Engineer: What surface of the target does the binder cover?

Analyst: It is a patch of strands, bordered by loops and a short helix, on an Acidobacteriota protein containing an Activator of Hsp90 ATPase homologue 1/2-like C-terminal domain. All structures and binding effects here are computed rather than measured, so they may be mistaken.

Engineer: The target sequence is MTIETRRQTLEEPFGVTPERMFEVLTTPSAVRSWWGATSVVIDARKGGSFVAATSDGESKAEFINSFEILEYEPPSRLILGGGKYYAGANWPIRTDITTEFLIEPQPSGCYLQIVIELAPADPLLDDFFDACVAGWQNSFQGIRNHIARNPAK

The starting 84-residue minibinder is DFEDFDFNFNVEDLSPEEIKEILEPLLKIVLNIADYSDEDDEEDYPRLIYALVLVIKMYDNGFDEDDFYKLIEAIKVLIEKIKR

With that as the parent, what does D35→L + L48→F do, one mutation in each of the binder's first two helices?

Analyst: Predicted affinity decreases. Both mutations add hydrophobic bulk, but neither the parent nor this candidate has a reliable placement on the target, so contacts cannot explain the drop.

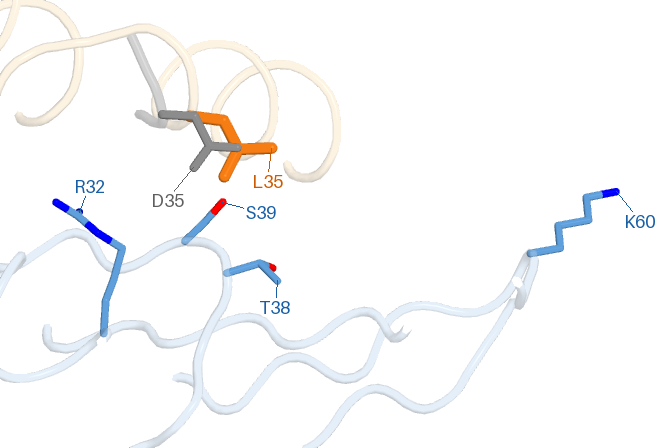
Binder mutation D35→L near target R32, T38, S39 and K60, with the old side chain gray, the new one orange and target residues blue. These views use one predicted model apiece and draw its polar contacts as dashes; the text goes by what most predictions agree on, which may be fewer bonds.

Engineer: What about L48→W + D60→Y, both in helix 2?

Analyst: That candidate is inferior by the score. Even with two new aromatic rings, its position on the target remains uncertain, leaving the cause open.

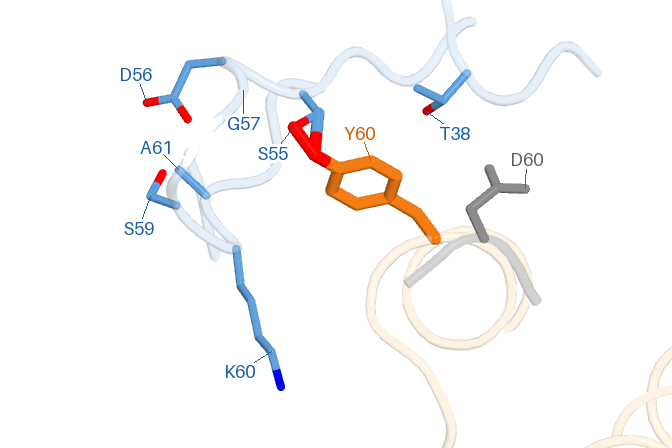
D60→Y near target T38, K60 and A61, with the old binder overlaid on the new pose.

Engineer: And E39→H, in the loop between those helices?

Analyst: Predicted affinity falls. The binder gives up a negative charge, but without a dependable pose I cannot tie that to any interaction.

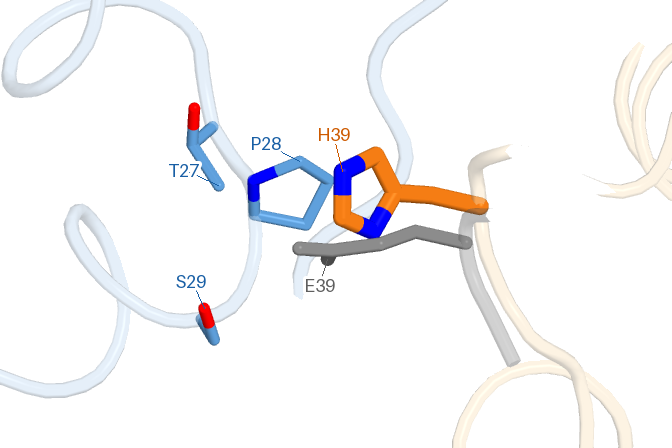
E39→H beside target T27, P28 and S29.

Engineer: How does K20→M + I49→Y fare?

Analyst: By the score, it is inferior. Helix 1 loses a charge and helix 2 gains a ring, yet the docking stays unresolved. The starting design is still the parent.

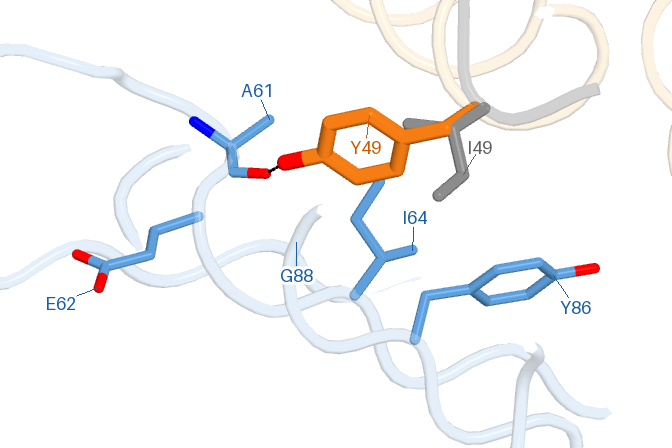
I49→Y near target A61, I64 and Y86, with the old binder overlaid on the new pose.

Engineer: What comes of E24→T + Y59→L, again one in each helix?

Analyst: Predicted affinity increases, and this becomes the parent. The binder now takes a defined position, with its L59 against target Y86 and its T24 grazing target G88. Removing a charge or trimming a ring may let the helices settle there, though the two effects cannot be separated.

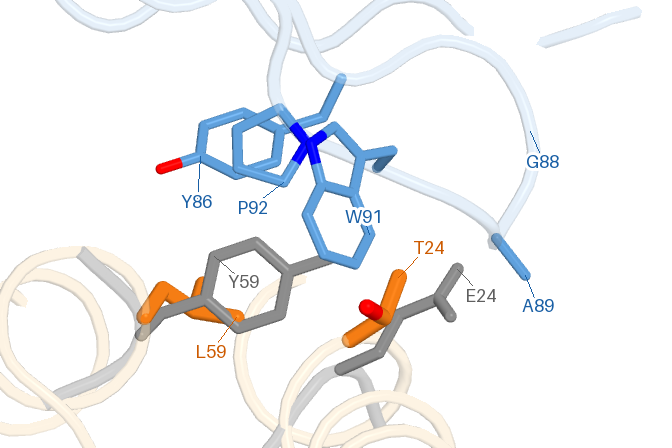
Y59→L and E24→T with target Y86, G88, A89 and W91.

Engineer: Next is I49→N, in helix 2.

Analyst: Predicted affinity decreases sharply. The parent's I49 rests against target D43, and with asparagine the model no longer places the binder reliably. Isoleucine probably supplies a nonpolar surface, or support for the helix, that the amide cannot replace.

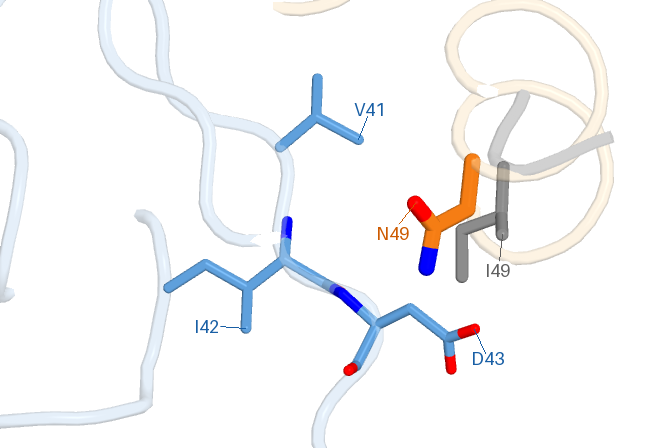
I49→N beside target V41, I42 and D43.

Engineer: What happens with L31→M + L48→F + D60→Q?

Analyst: It is far inferior by the score, and the defined pose disappears. In the parent, binder L31 lies against target S39 and I64, binder L48 meets target V41, and binder D60 forms salt bridges with target K84 and R94. Neutral glutamine cannot pair those charges, and phenylalanine may crowd the valine, but no single mutation can be blamed.

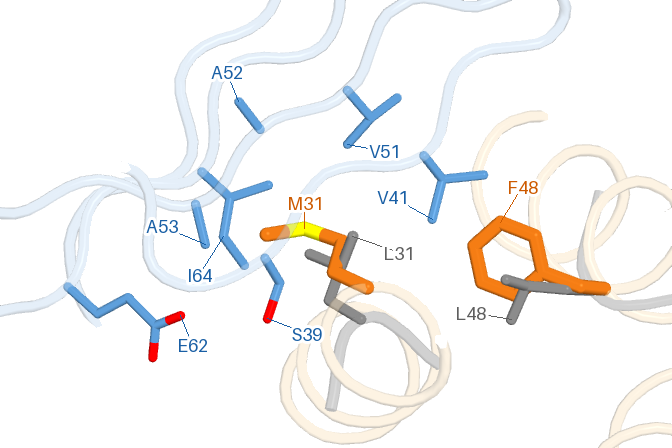
L31→M and L48→F near target S39, V41 and I64, with the candidate overlaid on the parent's pose.

Engineer: And L31→F + E39→D + L52→Y?

Analyst: Predicted affinity drops steeply, again leaving no trustworthy placement. The parent's L31 and L52 sit on the target's strands, the latter over target V41 and V51, where rigid rings may be too bulky. Binder E39 hydrogen-bonds to both the side chain and backbone of target S29, which a shorter aspartate might not reach.

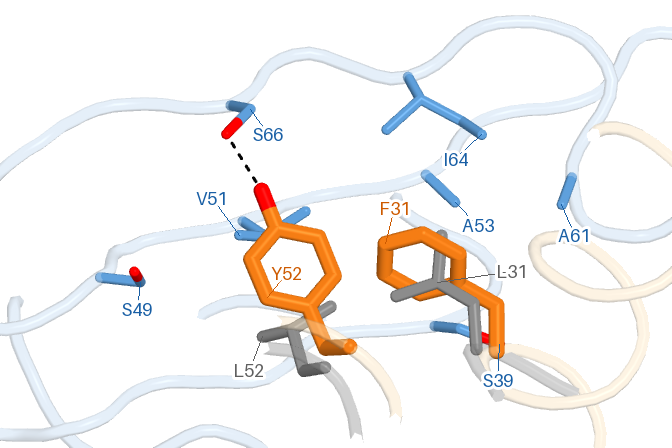
L31→F and L52→Y near target S39, V51 and I64.

Engineer: What does T24→Y do in helix 1?

Analyst: Predicted affinity increases greatly, making this the parent. Threonine only brushes target G88, whereas tyrosine lies against target Y86, A89 and N90. The broad ring appears to cover a stretch of strand and loop beyond the small side chain's reach.

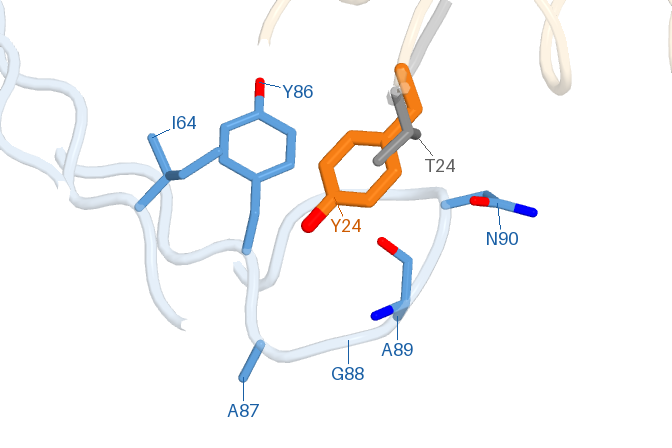
T24→Y with target Y86, G88, A89 and N90.

Engineer: Then K20→F + K28→Q + L31→M, all along that helix?

Analyst: The candidate is superior by the score and takes over as parent. Binder K20 has no lasting contact, but F20 nestles against target Y86 and the loop from A89 to P92, including W91. Binder Q28 hydrogen-bonds to the backbone of target A61, which lysine only skims. Binder M31 keeps the backbone hydrogen bond to target S39 and spreads over target V40, V41 and V51 through A53.

Elsewhere, binder N32 gains a hydrogen bond to target A61, while the links from binder D35 to target S39 and binder D60 to target R94 lapse. Broader nonpolar coverage plausibly outweighs those losses, but the credit belongs to the set.

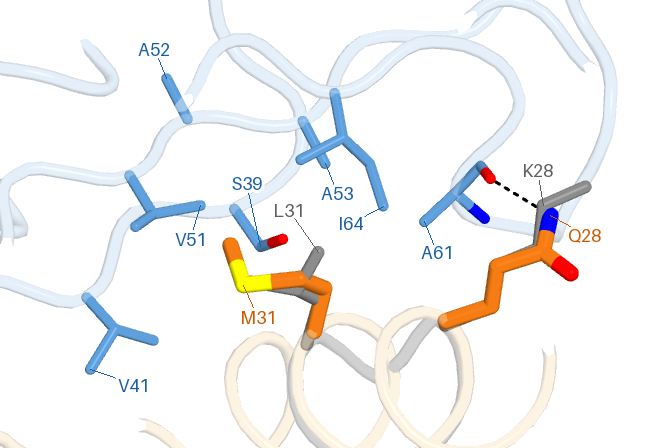
L31→M and K28→Q with target S39, V41, V51 and A61.

Engineer: How about E17→D + L52→K?

Analyst: Predicted affinity decreases a great deal. That is despite new hydrogen bonds, from binder D17 to target W91 and from binder K52 to target S49 and the V41 backbone. Lysine still lies over target V41 and V51, as leucine does, so burying its charge may cost more than those bonds repay. The aspartate could also contribute.

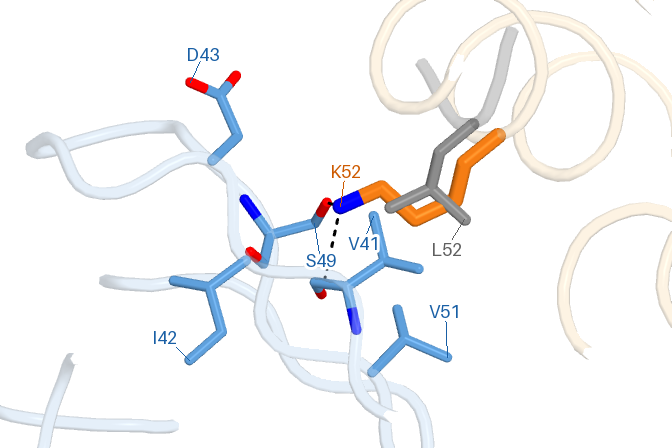
L52→K among target V41, D43, S49 and V51.

Engineer: What about V53→N, one position along helix 2?

Analyst: Here predicted affinity rises, and the mutation is carried forward. Valine hardly reaches target D43, while asparagine hydrogen-bonds to target D43 and S49. The salt bridge between binder D60 and target R94 also returns. A neutral amide seems well matched to this polar spot beside the valines.

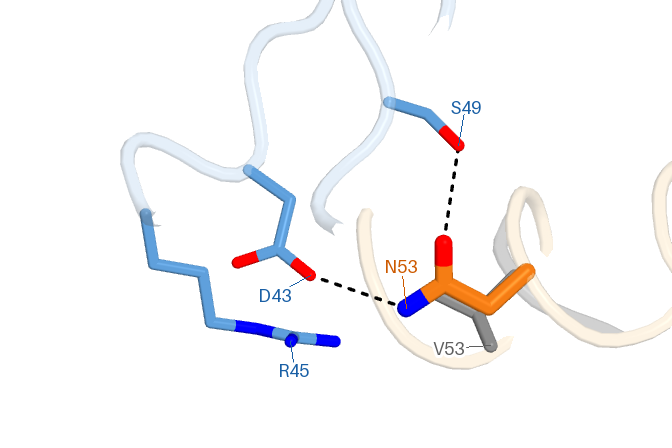
V53→N with target D43, R45 and S49.

Engineer: What is the result of A34→Y + E39→F + L59→K?

Analyst: The score rates it far inferior, and the placement becomes uncertain. Binder A34 sits just off target S39, V40 and V41, perhaps without room for tyrosine. Phenylalanine cannot make the side-chain hydrogen bonds that binder E39 offers target S29, and binder K59 would bring a charge near target Y86. Any of these could be responsible.

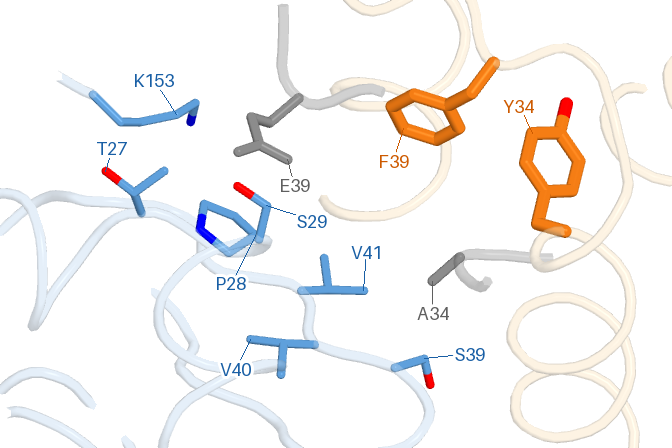
E39→F and A34→Y near target P28, S29, S39 and V41, with the candidate overlaid on the parent's pose.

Engineer: And F20→K + M31→L, which restores two starting residues?

Analyst: Predicted affinity decreases. Binder K20 retains only target W91 from the patch that phenylalanine covers. Binder L31 still meets target V41 and V51, but trades target V40, A52 and A53 for A61 and I64. Since binder Q28 stays, this suggests that F20 and M31 help as a pair, without revealing the share of each.

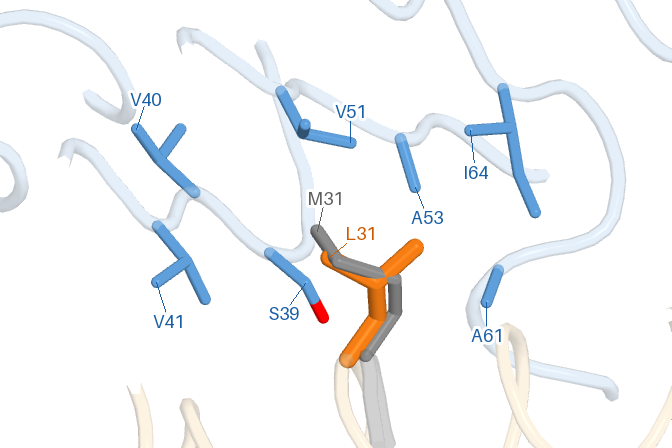
M31→L with target V41, V51, A53, A61 and I64.

Engineer: What does E3→D do, near the binder's N-terminus?

Analyst: Predicted affinity is essentially unchanged, so the parent stays. The charge is conserved, and neither side chain engages the target consistently.

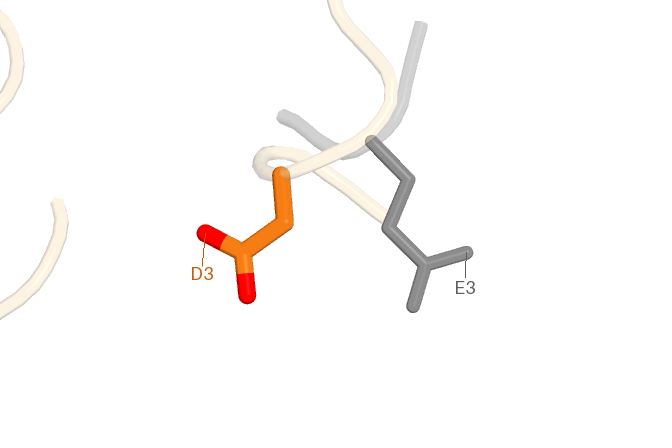
E3→D, with no target residue close enough to draw.

Engineer: How does E17→Q + E39→H + N53→L turn out?

Analyst: It is much inferior by the score, and the binder docks differently. Its residue 39 leaves target T27, P28 and S29 for W91. Its residue 53 swaps hydrogen bonds with target D43 and S49 for contact with I64, and its Q17 loses a faint touch on target W91. Removing two polar anchors together may be what lets the pose shift.

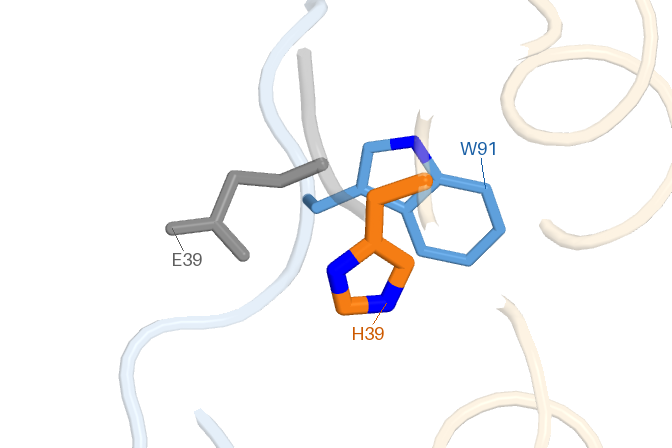
E39→H beside target W91, with the old binder overlaid on the new pose.

Engineer: What about I19→L, in helix 1?

Analyst: By the score, it is level with the parent, which is kept. One hydrophobic side chain replaces a similar one, and neither has a persistent target contact.

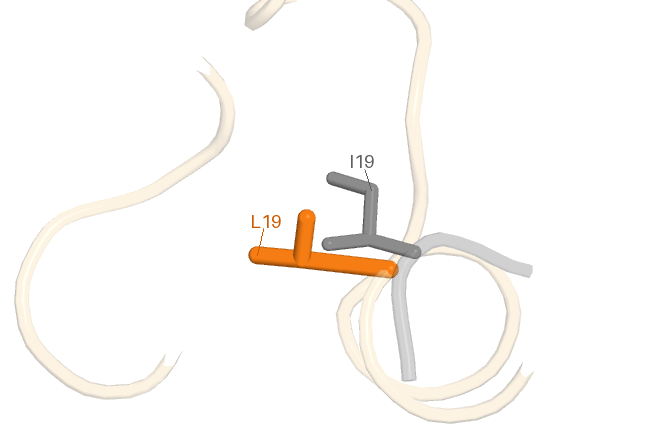
I19→L, with no target residue within drawing range.

Engineer: And E17→R, in the same helix?

Analyst: Predicted affinity holds about steady, and the mutation is not retained. Arginine leans on target W91, which glutamate only grazes, and hydrogen-bonds to the backbone of target A89. However, binder P16 loses its contact with that tryptophan, so the gain and loss may cancel.

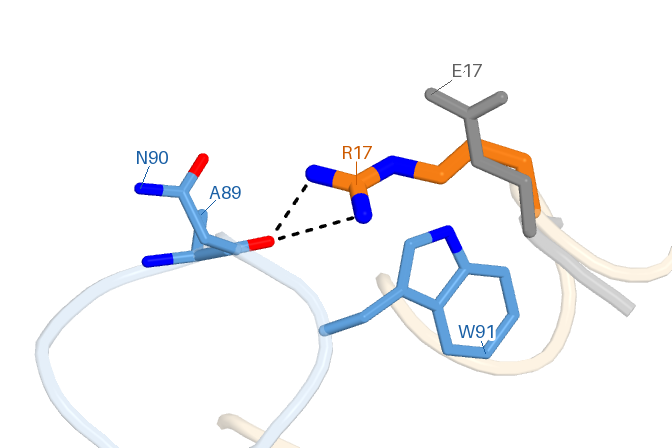
E17→R with target A89, N90 and W91.

Engineer: Which design is best overall?

Analyst: It is the candidate that introduces V53→N. It has a confidently modelled interface and is far superior to the start by the score, differing by K20→F + E24→Y + K28→Q + L31→M + V53→N + Y59→L.

Its sequence is DFEDFDFNFNVEDLSPEEIFEILYPLLQIVMNIADYSDEDDEEDYPRLIYALNLVIKMLDNGFDEDDFYKLIEAIKVLIEKIKR

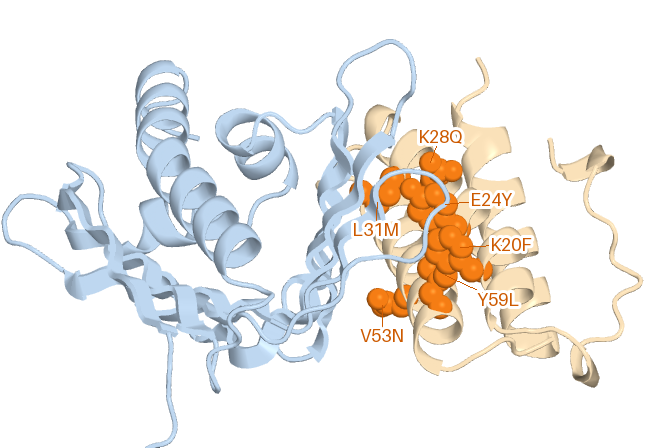
The final complex, with the target pale blue, the binder pale orange and side chains that differ from the start as orange spheres.

Engineer: So what does this target want from a binder?

Analyst: The predictions favor aromatic rings at binder positions 20 and 24, covering target Y86 and the loop after it, with Y24 the largest isolated gain. Over the strands they favor aliphatic side chains: binder L27 on target I64, binder M31, L48 and L52 around target V41 and V51, and binder I49 against target D43.

Around that core, they favor polar groups with matching partners. Binder N53 pairs with target D43 and S49, binder E39 with target S29, binder Q28 and N32 with the target A61 backbone, and binder D60 with target K84 and R94. Of these, only N53 is tested alone within the defined pose.

They argue against asparagine at binder position 49. More tentatively, because these mutations come in groups, they disfavor rings at binder positions 31, 34, 48 and 52, a charge at 52, and replacing E39 or D60. Extra hydrogen bonds alone do not ensure higher predicted affinity, especially when they come with a charge on the target's nonpolar patch.